The target is dihydrolipoyl dehydrogenase from Verrucomicrobiota, a flavoenzyme that reoxidizes lipoyl groups.

Target sequence, possibly a single domain: MGVEKAGVKTDERGFVIVDDYGRTNVGNIYAVGDVTGRMQLAHYATSQGLTVAENACKLTLQRFETVVPSVIFTIPEAASVGLTETMAKAEGRDIQIAKFRFGGLGRAVAAAETMGFVKLITDPGTDQLLGAAVVGPHATELIAELTVAVRAEITAKELAGTIHAHPTFSEAWMEAAHAVHGLCVHAPPKKR

Starting minibinder: QGAEIVRRLLEDLGFTAEDLRELLEDIEEEIAEAEGDEEPEEEIIELYELAQALAEQVERERQQ

Computed backbone of the complex, before any changes:
């Protein structure tokens, strides 16, 4: 398609320039997916398409989604979503980290799949879950829970208090969330 | 090699050097449990290669 013939602007690398709502410089033309040069992931392109469909039909005015998980399908699997420690350091942002190893998880031990861990990144002032990472068994499935949690601005306390089925790999998130507040067996109660 | 690519992808996901060192310990345990096998599975061979890539990264950072 000749996007330049329609007057649509592109950047130096040939990507179509869009705002956070998917709008080009031409009022009736929207762009999504890899052509925009943003995150080049299949699931992100799908989300952009839904956002643009709603905006173009004037149902709502929606921004492109910003909480997007990244996954790798290796051995072990790995995934992350939201803020990382590297990003927090670069921004000068205070964070709290809690990790839980699969070797401490009954389901993982029973399945002989104990390599790796989950990691939570929280705001120490608000307790909000800012990001999460996982490496190990089922990581690419496990990240979905934290994608929702980060997007919904759920706190570590709320995650820790959420009943998880037993025995499951997803209990690792609950255990890591308990560790944020010192509720694990090895942490003393917080002094007020 | 493929293991080095995996190592870089883990860093891109935001795993720190400390995270990778902890993962290396787990991989080494998995490899040790498989040592009794005369013909290790392909996954164990891949883990050997990943362990080597992680160990080299840990050593480079100790020398900084």
């Amino acid at each position: 398609m000749g996007v330049e013939k329609a007057g649509v602007k592109t950047d130096e690398r040939g990507f179509v320039i869009v705002d956070d709502y998917g709008r080009t410089n031409v009022g009736n033309i929207y762009a999504v997916g890899d052509v925009t040069g943003r995150m080049q992931l299949a699931h992100y392109a799908t989300s952009q398409g839904l956002t643009v469909a709603e905006n173009a039909c004037k149902l709502t005015l929606q921004r492109f989604e910003t909480v997007v998980p990244s996954v790798i399908f290796t051995i072990p699997e790995a995934a992350s979503v939201g803020l990382t420690e590297t990003m927090a350091k670069a921004e000068g942002r205070d964070i709290q980290i809690a990790k839980f190893r699969f070797g401490g998880l009954g389901r993982a031990v029973a399945a002989a799949e104990t390599m790796g861990f989950v990691k939570l990144i929280t705001d120490p002032g608000t307790d909000q879950l800012l990001g999460a990472a996982v490496v190990g068994p089922h990581a690419t499935e496990l990240i979905a829970e934290l994608t929702v949690a980060v997007r919904a601005e759920i706190t570590a306390k709320e995650l820790a208090g959420t009943i998880h089925a037993h025995p499951t790999f997803s209990e690792a998130w609950m255990e890591a969330a308990h560790a944020v507040h010192g509720l694990c067996v090895h942490a003393p109660p917080k002094k007020r | 090699q493929g293991a080095e690519i995996v190592r870089r992808l883990l860093e891109d996901l935001g795993f720190t050097a400390e995270d990778l060192r902890e993962l290396l310990e787990d991989i080494e345990e998995e490899i040790a449990e498989a040592e009794g096998d005369e013909e290790p599975e392909e996954e164990i061979i891949e883990l050997y290669e990943l362990a080597q890539a992680l160990a080299e990264q840990v050593e480079r950072e100790r020398q900084q």

The site combines hydrophobic strand residues of the target (Ile72, Ala78, Phe117, Val135), nearby loops (Thr74 to Pro76, Met115) and a basic patch (Lys99, Arg101, Lys119). The binder meets it with three helices and a loop. Below, residues are the binder's unless marked as the target's.

Structures and outcomes here are all computed, so each verdict reflects a predicted interface and not a measured affinity. Each mutant is made from the running best and compared with it, and its replacements carry forward only where stated.

## Mutant 1

Phenylalanine in place of both Leu9 and Leu23, isoleucine in place of Leu13 and aspartate in place of Glu22 give a far poorer predicted binder. The leucines lay against target residues including Ile72, Ala78 and Val135, and Glu22 paired with target Lys99. The mutant cannot be placed reliably, so its contacts cannot show which replacement matters.

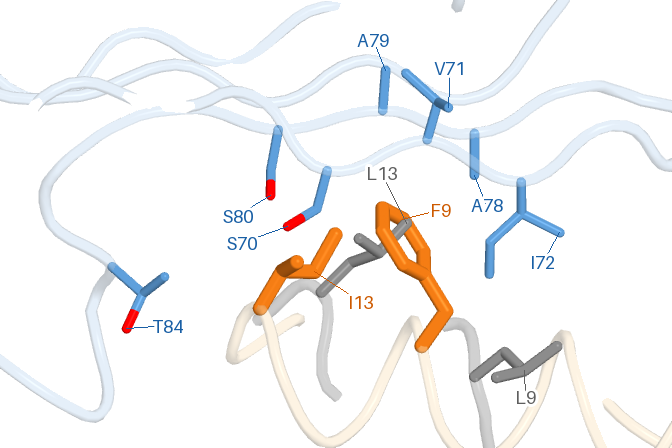
Isoleucine in place of Leu13 and phenylalanine in place of Leu9 (old side chains gray, new orange), near target Ile72, Ala78 and Ser80 (blue). Only one of the repeated predictions is pictured each time, with dashes for its possible hydrogen bonds; a bond that most other predictions lack is treated as absent in the text.

## Mutant 2

Glutamate in place of Leu10 makes a better predicted binder, which becomes the running best. Leu10, in the first helix, touched target Ile72, whereas the glutamate has no lasting partner. Arg8 now meets target Ile72 and hydrogen-bonds to the backbone of target Val71, Ile5 takes over from Val6 at target Thr74, and Leu23 leaves target Met115. The benefit may be indirect, with the helix settling differently once this position is polar.

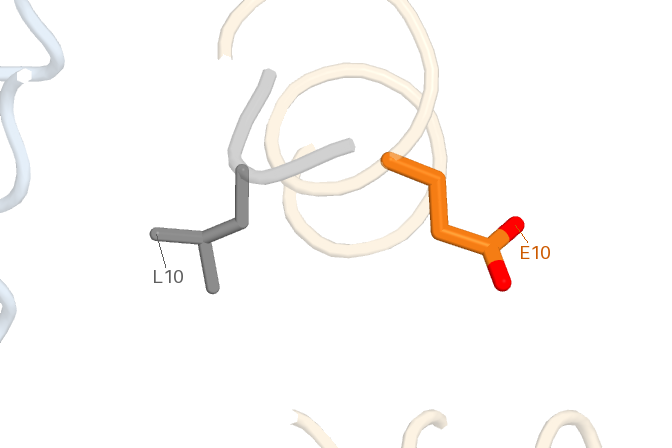
Glutamate in place of Leu10, with the old binder laid onto the new pose.

## Mutant 3

With lysine in place of Leu13, glutamate in place of Asp19, alanine in place of Glu30 and glutamine in place of Glu46, the design is a much poorer predicted binder. It adopts another pose: position 13 leaves its niche by target Ile72 and Ala78, and position 19 loses its salt bridges to target Lys99 and Lys119. The cost of burying a lysine is one plausible cause.

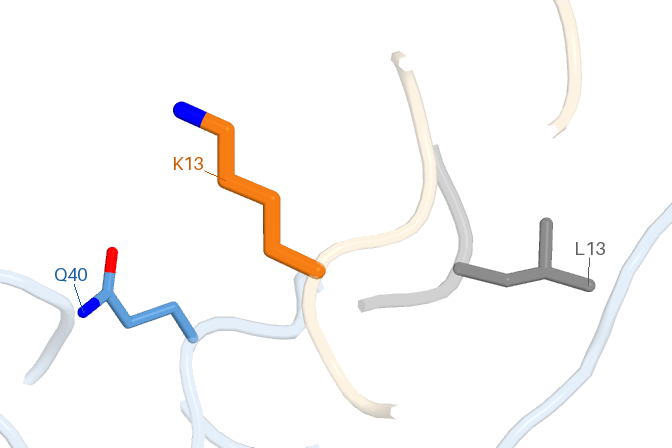
Lysine in place of Leu13 near target Gln40, with the old binder overlaid.

## Mutant 4

Glutamine in place of Asp19 yields a far poorer predicted binder. The aspartate, in the second helix, bridged target Lys99 and Lys119, while the neutral glutamine only grazes target Thr84 and Met87. The pose shifts, and Leu13 loses its backbone hydrogen bond to target Ser80. A short acidic side chain seems to anchor the binder here, despite the like charge of target Glu85 nearby.

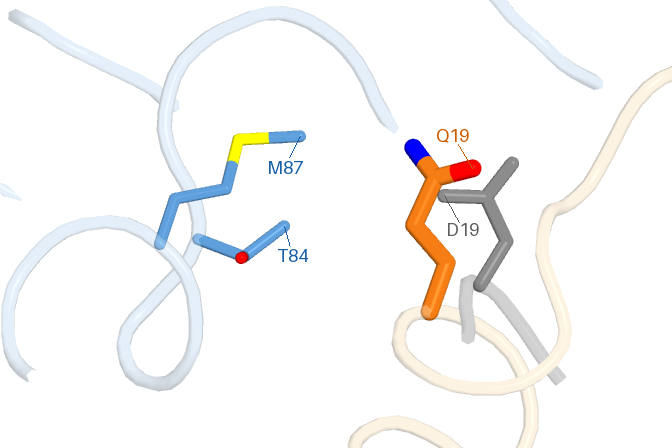
Glutamine in place of Asp19 near target Thr84 and Met87, with the old binder overlaid.

## Mutant 5

This mutant has asparagine in place of Asp12, histidine in place of Leu13 and methionine in place of both Glu25 and Leu47. It is a much poorer predicted binder. His13 hydrogen-bonds to target Ser80 but gives up leucine's packing against target Ala78 and Ala79. Contacts at the other replaced positions change little, which suggests, without isolating it, that a polar ring suits this niche badly.

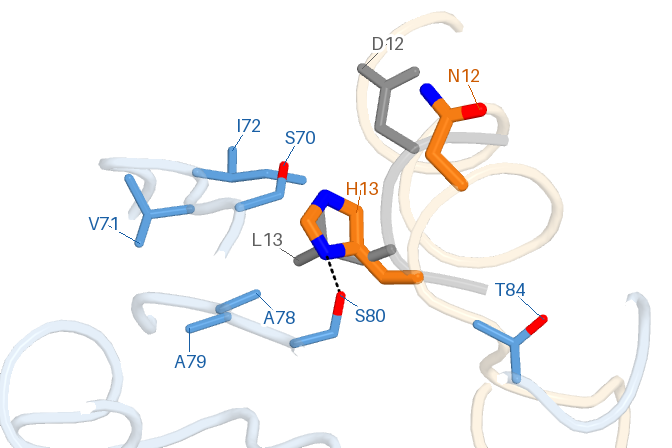
Histidine in place of Leu13 and asparagine in place of Asp12, near target Ser70, Ile72 and Ser80.

## Mutant 6

Histidine in place of Ile5, valine in place of Leu9, asparagine in place of Asp12 and serine in place of Gly14 produce a far poorer predicted binder. The pose changes, and positions 5 and 9 no longer reach target Thr74 and Ile72. Reduced hydrophobic surface could be responsible, as could losing a flexible glycine from the loop.

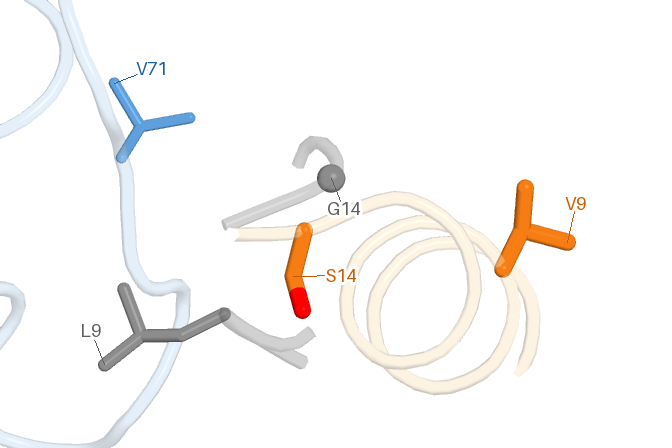
Serine in place of Gly14 and valine in place of Leu9, with target Val71 and the old binder overlaid.

## Mutant 7

With tyrosine in place of both Ile5 and Glu43, phenylalanine in place of Ile27 and serine in place of Glu30, the result is a poorer predicted binder. Tyr5 and Phe27 both reach target Pro76. However, Leu9 loses target Ile72, positions 43 and 47 lose target Ile75, and Leu47 leaves target Met115. The new rings may displace more useful packing than they add.

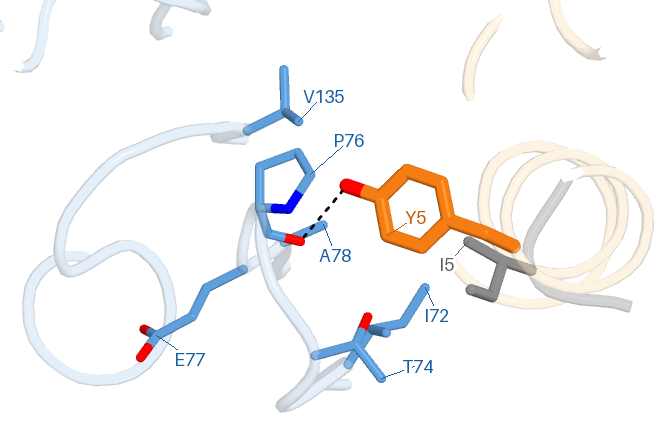
Tyrosine in place of Ile5, near target Ile72, Thr74 and Pro76.

## Mutant 8

Arginine in place of Leu9 makes a much poorer predicted binder. The leucine rested on target Ile72, but arginine finds no stable contact and the binder docks differently. This hydrophobic patch probably cannot compensate for burying a charge.

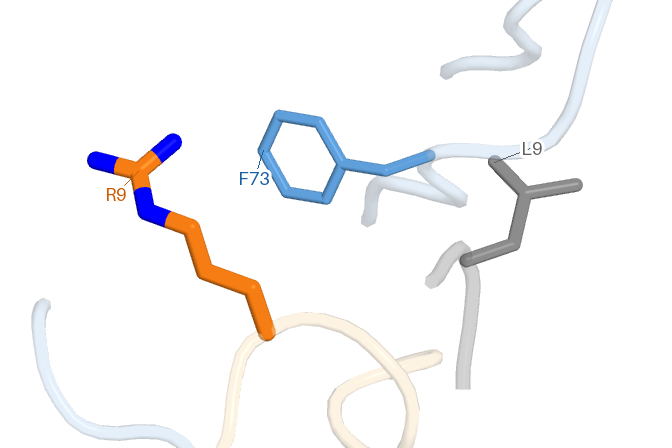
Arginine in place of Leu9 near target Phe73, with the old binder overlaid.

## Mutant 9

With glutamate in place of Leu23, the design is a far poorer predicted binder. Leu23 extended from the second helix to target Val135, and the mutant has no dependable pose. A carboxylate here would presumably have to shed water against a nonpolar surface.

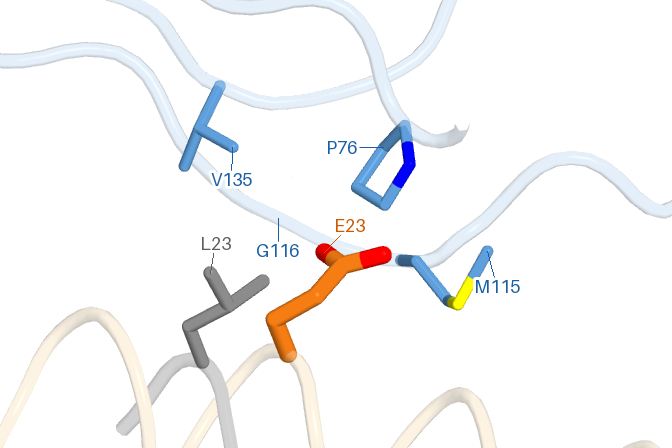
Glutamate in place of Leu23, laid onto the earlier pose near target Pro76, Met115 and Val135.

## Mutant 10

Arginine in place of Ala3, methionine in place of both Leu9 and Glu22, and alanine in place of Asp37 leave predicted binding about the same. Met9 touches target Val135 instead of Ile72. Met22 trades a salt bridge for packing along target Lys99, Arg101 and Phe117, and Glu25 pairs with target Arg101. These gains may be offset as Arg8 loses its hydrogen bond and the third helix its packing against target Ile75.

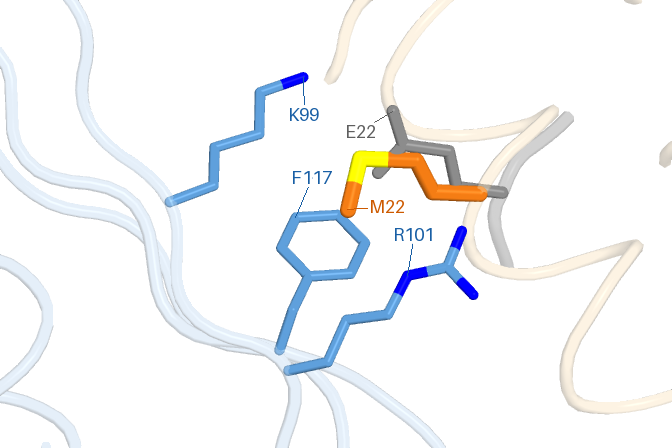
Methionine in place of Glu22, near target Lys99, Arg101 and Phe117.

## Mutant 11

Lysine in place of Arg8, threonine in place of Glu22 and valine in place of both Glu46 and Leu47 give a much poorer predicted binder. Lys8 lacks the hydrogen bond to target Val71, Val47 falls short of target Ile75, and Leu9 leaves target Ile72. Thr22 hydrogen-bonds to target Lys99 where there was a salt bridge. Beta-branched residues also tend to destabilize helices, which may contribute.

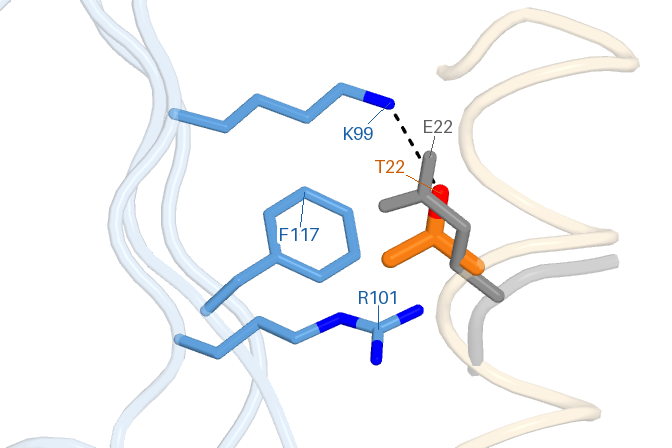
Threonine in place of Glu22, near target Lys99, Arg101 and Phe117.

## Mutant 12

The mutant with tyrosine in place of Asp26 is a poorer predicted binder. This second-helix aspartate formed a salt bridge with target Arg101 and a hydrogen bond to the backbone of target Gly116. Tyrosine covers more surface and hydrogen-bonds to the arginine, but that apparently does not repay losing the charge pair and backbone bond.

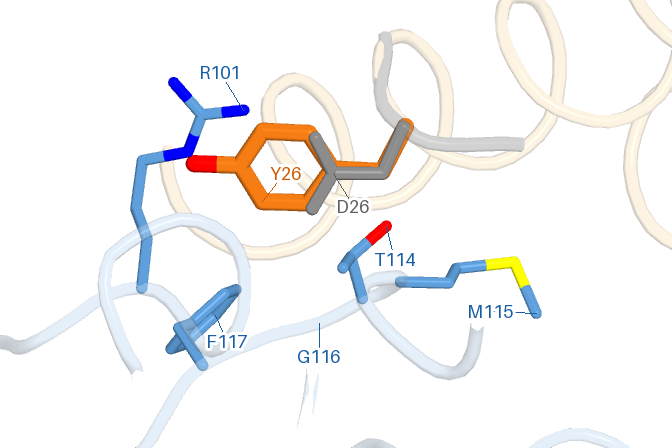
Tyrosine in place of Asp26, near target Arg101, Met115, Gly116 and Phe117.

## Mutant 13

Tryptophan in place of Leu9 results in a poorer predicted binder. The indole reaches target Pro76, Ala78 and Val135 and hydrogen-bonds to target Thr74, but leaves target Ile72. Arg8 loses its hydrogen bond, and Glu43 and Leu47 come away from target Ile75. The ring may be too bulky to fit without disturbing its neighbours.

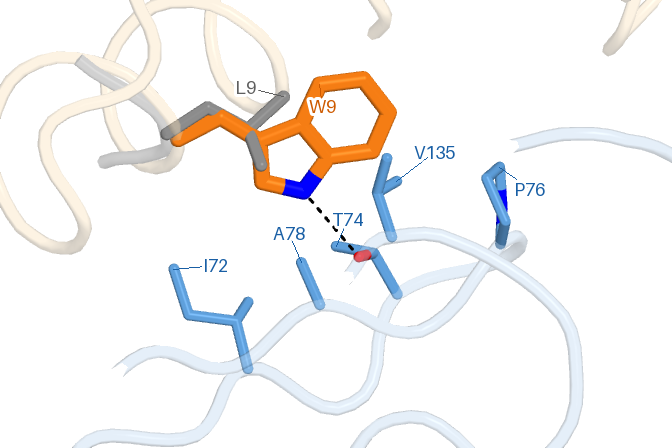
Tryptophan in place of Leu9, near target Thr74, Pro76, Ala78 and Val135.

## Mutant 14

Methionine in place of both Leu9 and Glu46, isoleucine in place of Phe15 and valine in place of Leu23 add up to a poorer predicted binder. From the loop, Phe15 spanned target Phe117 and Ala133 to Val135, while isoleucine retains only target Val135. Met9 merely brushes the surface. An underfilled hydrophobic centre is a likely explanation, even though Met46 gains packing against target Ile75.

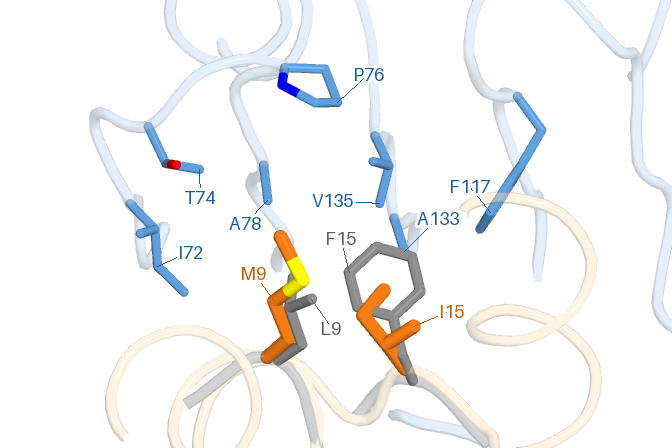
Isoleucine in place of Phe15 and methionine in place of Leu9, near target Ile72, Phe117 and Val135.

## Mutant 15

With tyrosine in place of Leu50, the design is a poorer predicted binder. This third-helix position goes from skimming target Ile75 and Pro76 to lying against them, while Leu47 loses target Ile75. The larger ring seems to compete with an existing contact.

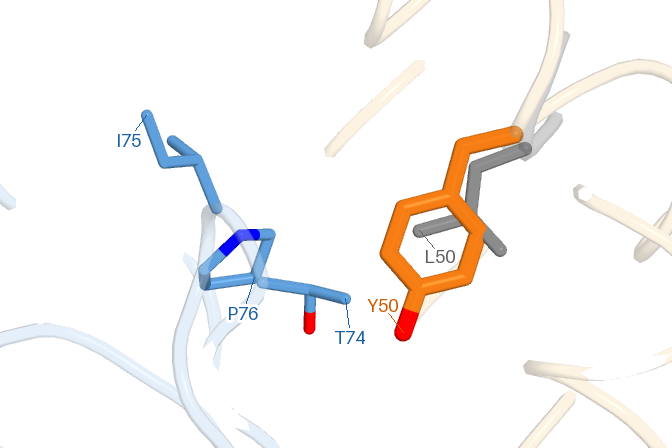
Tyrosine in place of Leu50, near target Thr74, Ile75 and Pro76.

## Mutant 16

Glutamine in place of Leu9, proline in place of Phe15, phenylalanine in place of Leu47 and valine in place of Leu50 make a far poorer predicted binder. No trustworthy pose emerges. Removing the side chains that covered target Ile72, Phe117 and Val135 is a plausible cause, though the replacements cannot be separated.

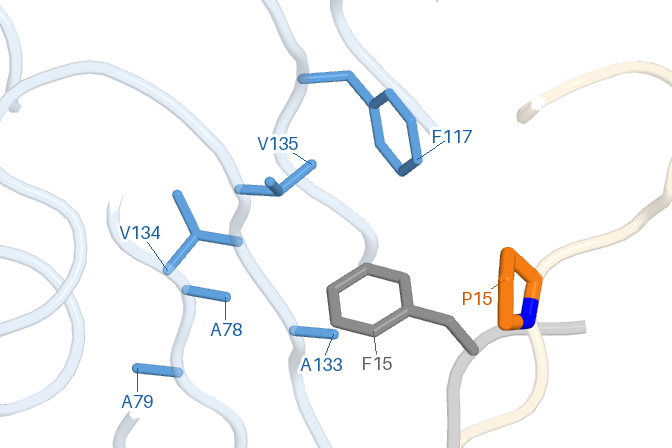
Proline in place of Phe15, laid onto the earlier pose near target Phe117, Ala133 and Val135.

## Mutant 17

Phenylalanine in place of Leu9, aspartate in place of Glu18, methionine in place of Glu22 and arginine in place of Glu43 give a better predicted binder, and all are kept. Phe9 holds target Ile72, as tryptophan did not, and adds target Ala78 and Val135. Met22 lies along target Lys99, Arg101 and Phe117, with a backbone hydrogen bond to that arginine, which also pairs with Glu25. Asp18 and Arg43 make only glancing contact, and Arg8 loses its hydrogen bond.

Fuller hydrophobic packing may explain the gain, but no single replacement can be credited. Phe9 also appears in mutant 1 and Met22 in mutant 10, and neither mutant is an improvement.

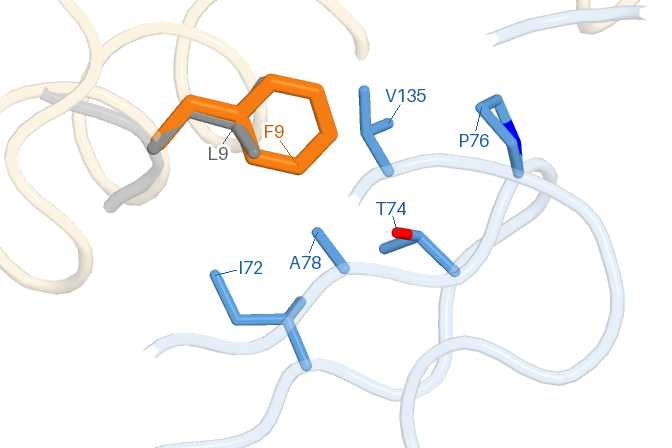
Phenylalanine in place of Leu9, near target Ile72, Ala78 and Val135.

## Overall best

Mutant 17 is the overall best and a far better predicted binder than the starting design, with a confidently modelled interface. It carries Phe9, Glu10, Asp18, Met22 and Arg43.

Final sequence: QGAEIVRRFEEDLGFTADDLRMLLEDIEEEIAEAEGDEEPEERIIELYELAQALAEQVERERQQ

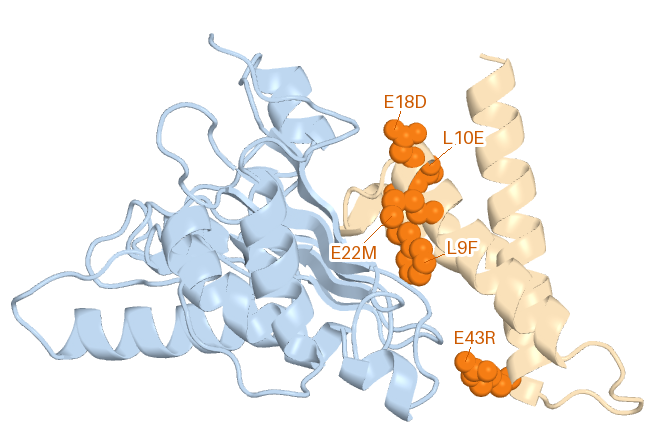
The final complex, with the target pale blue, the binder pale orange and side chains that differ from the start as orange spheres.

## What this target wants

The predictions favor a hydrophobic centre of Phe9, Leu13, Phe15 and Leu23 over target Ile72, Ala78, Phe117 and Val135. Beside it they favor short acids: Asp19 for target Lys99 and Lys119, and Asp26 for target Arg101, joined by Glu25. Position 22 can exchange its charge for methionine's packing, at least alongside other replacements. Position 10 does better as glutamate than leucine, and Leu47 covers target Ile75 and Met115.

Single replacements argue against arginine at 9, glutamate at 23, neutralizing either aspartate anchor, and adding bulk with tryptophan at 9 or tyrosine at 50. Combined replacements suggest, less firmly, avoiding polar residues at 13 and smaller ones at 15.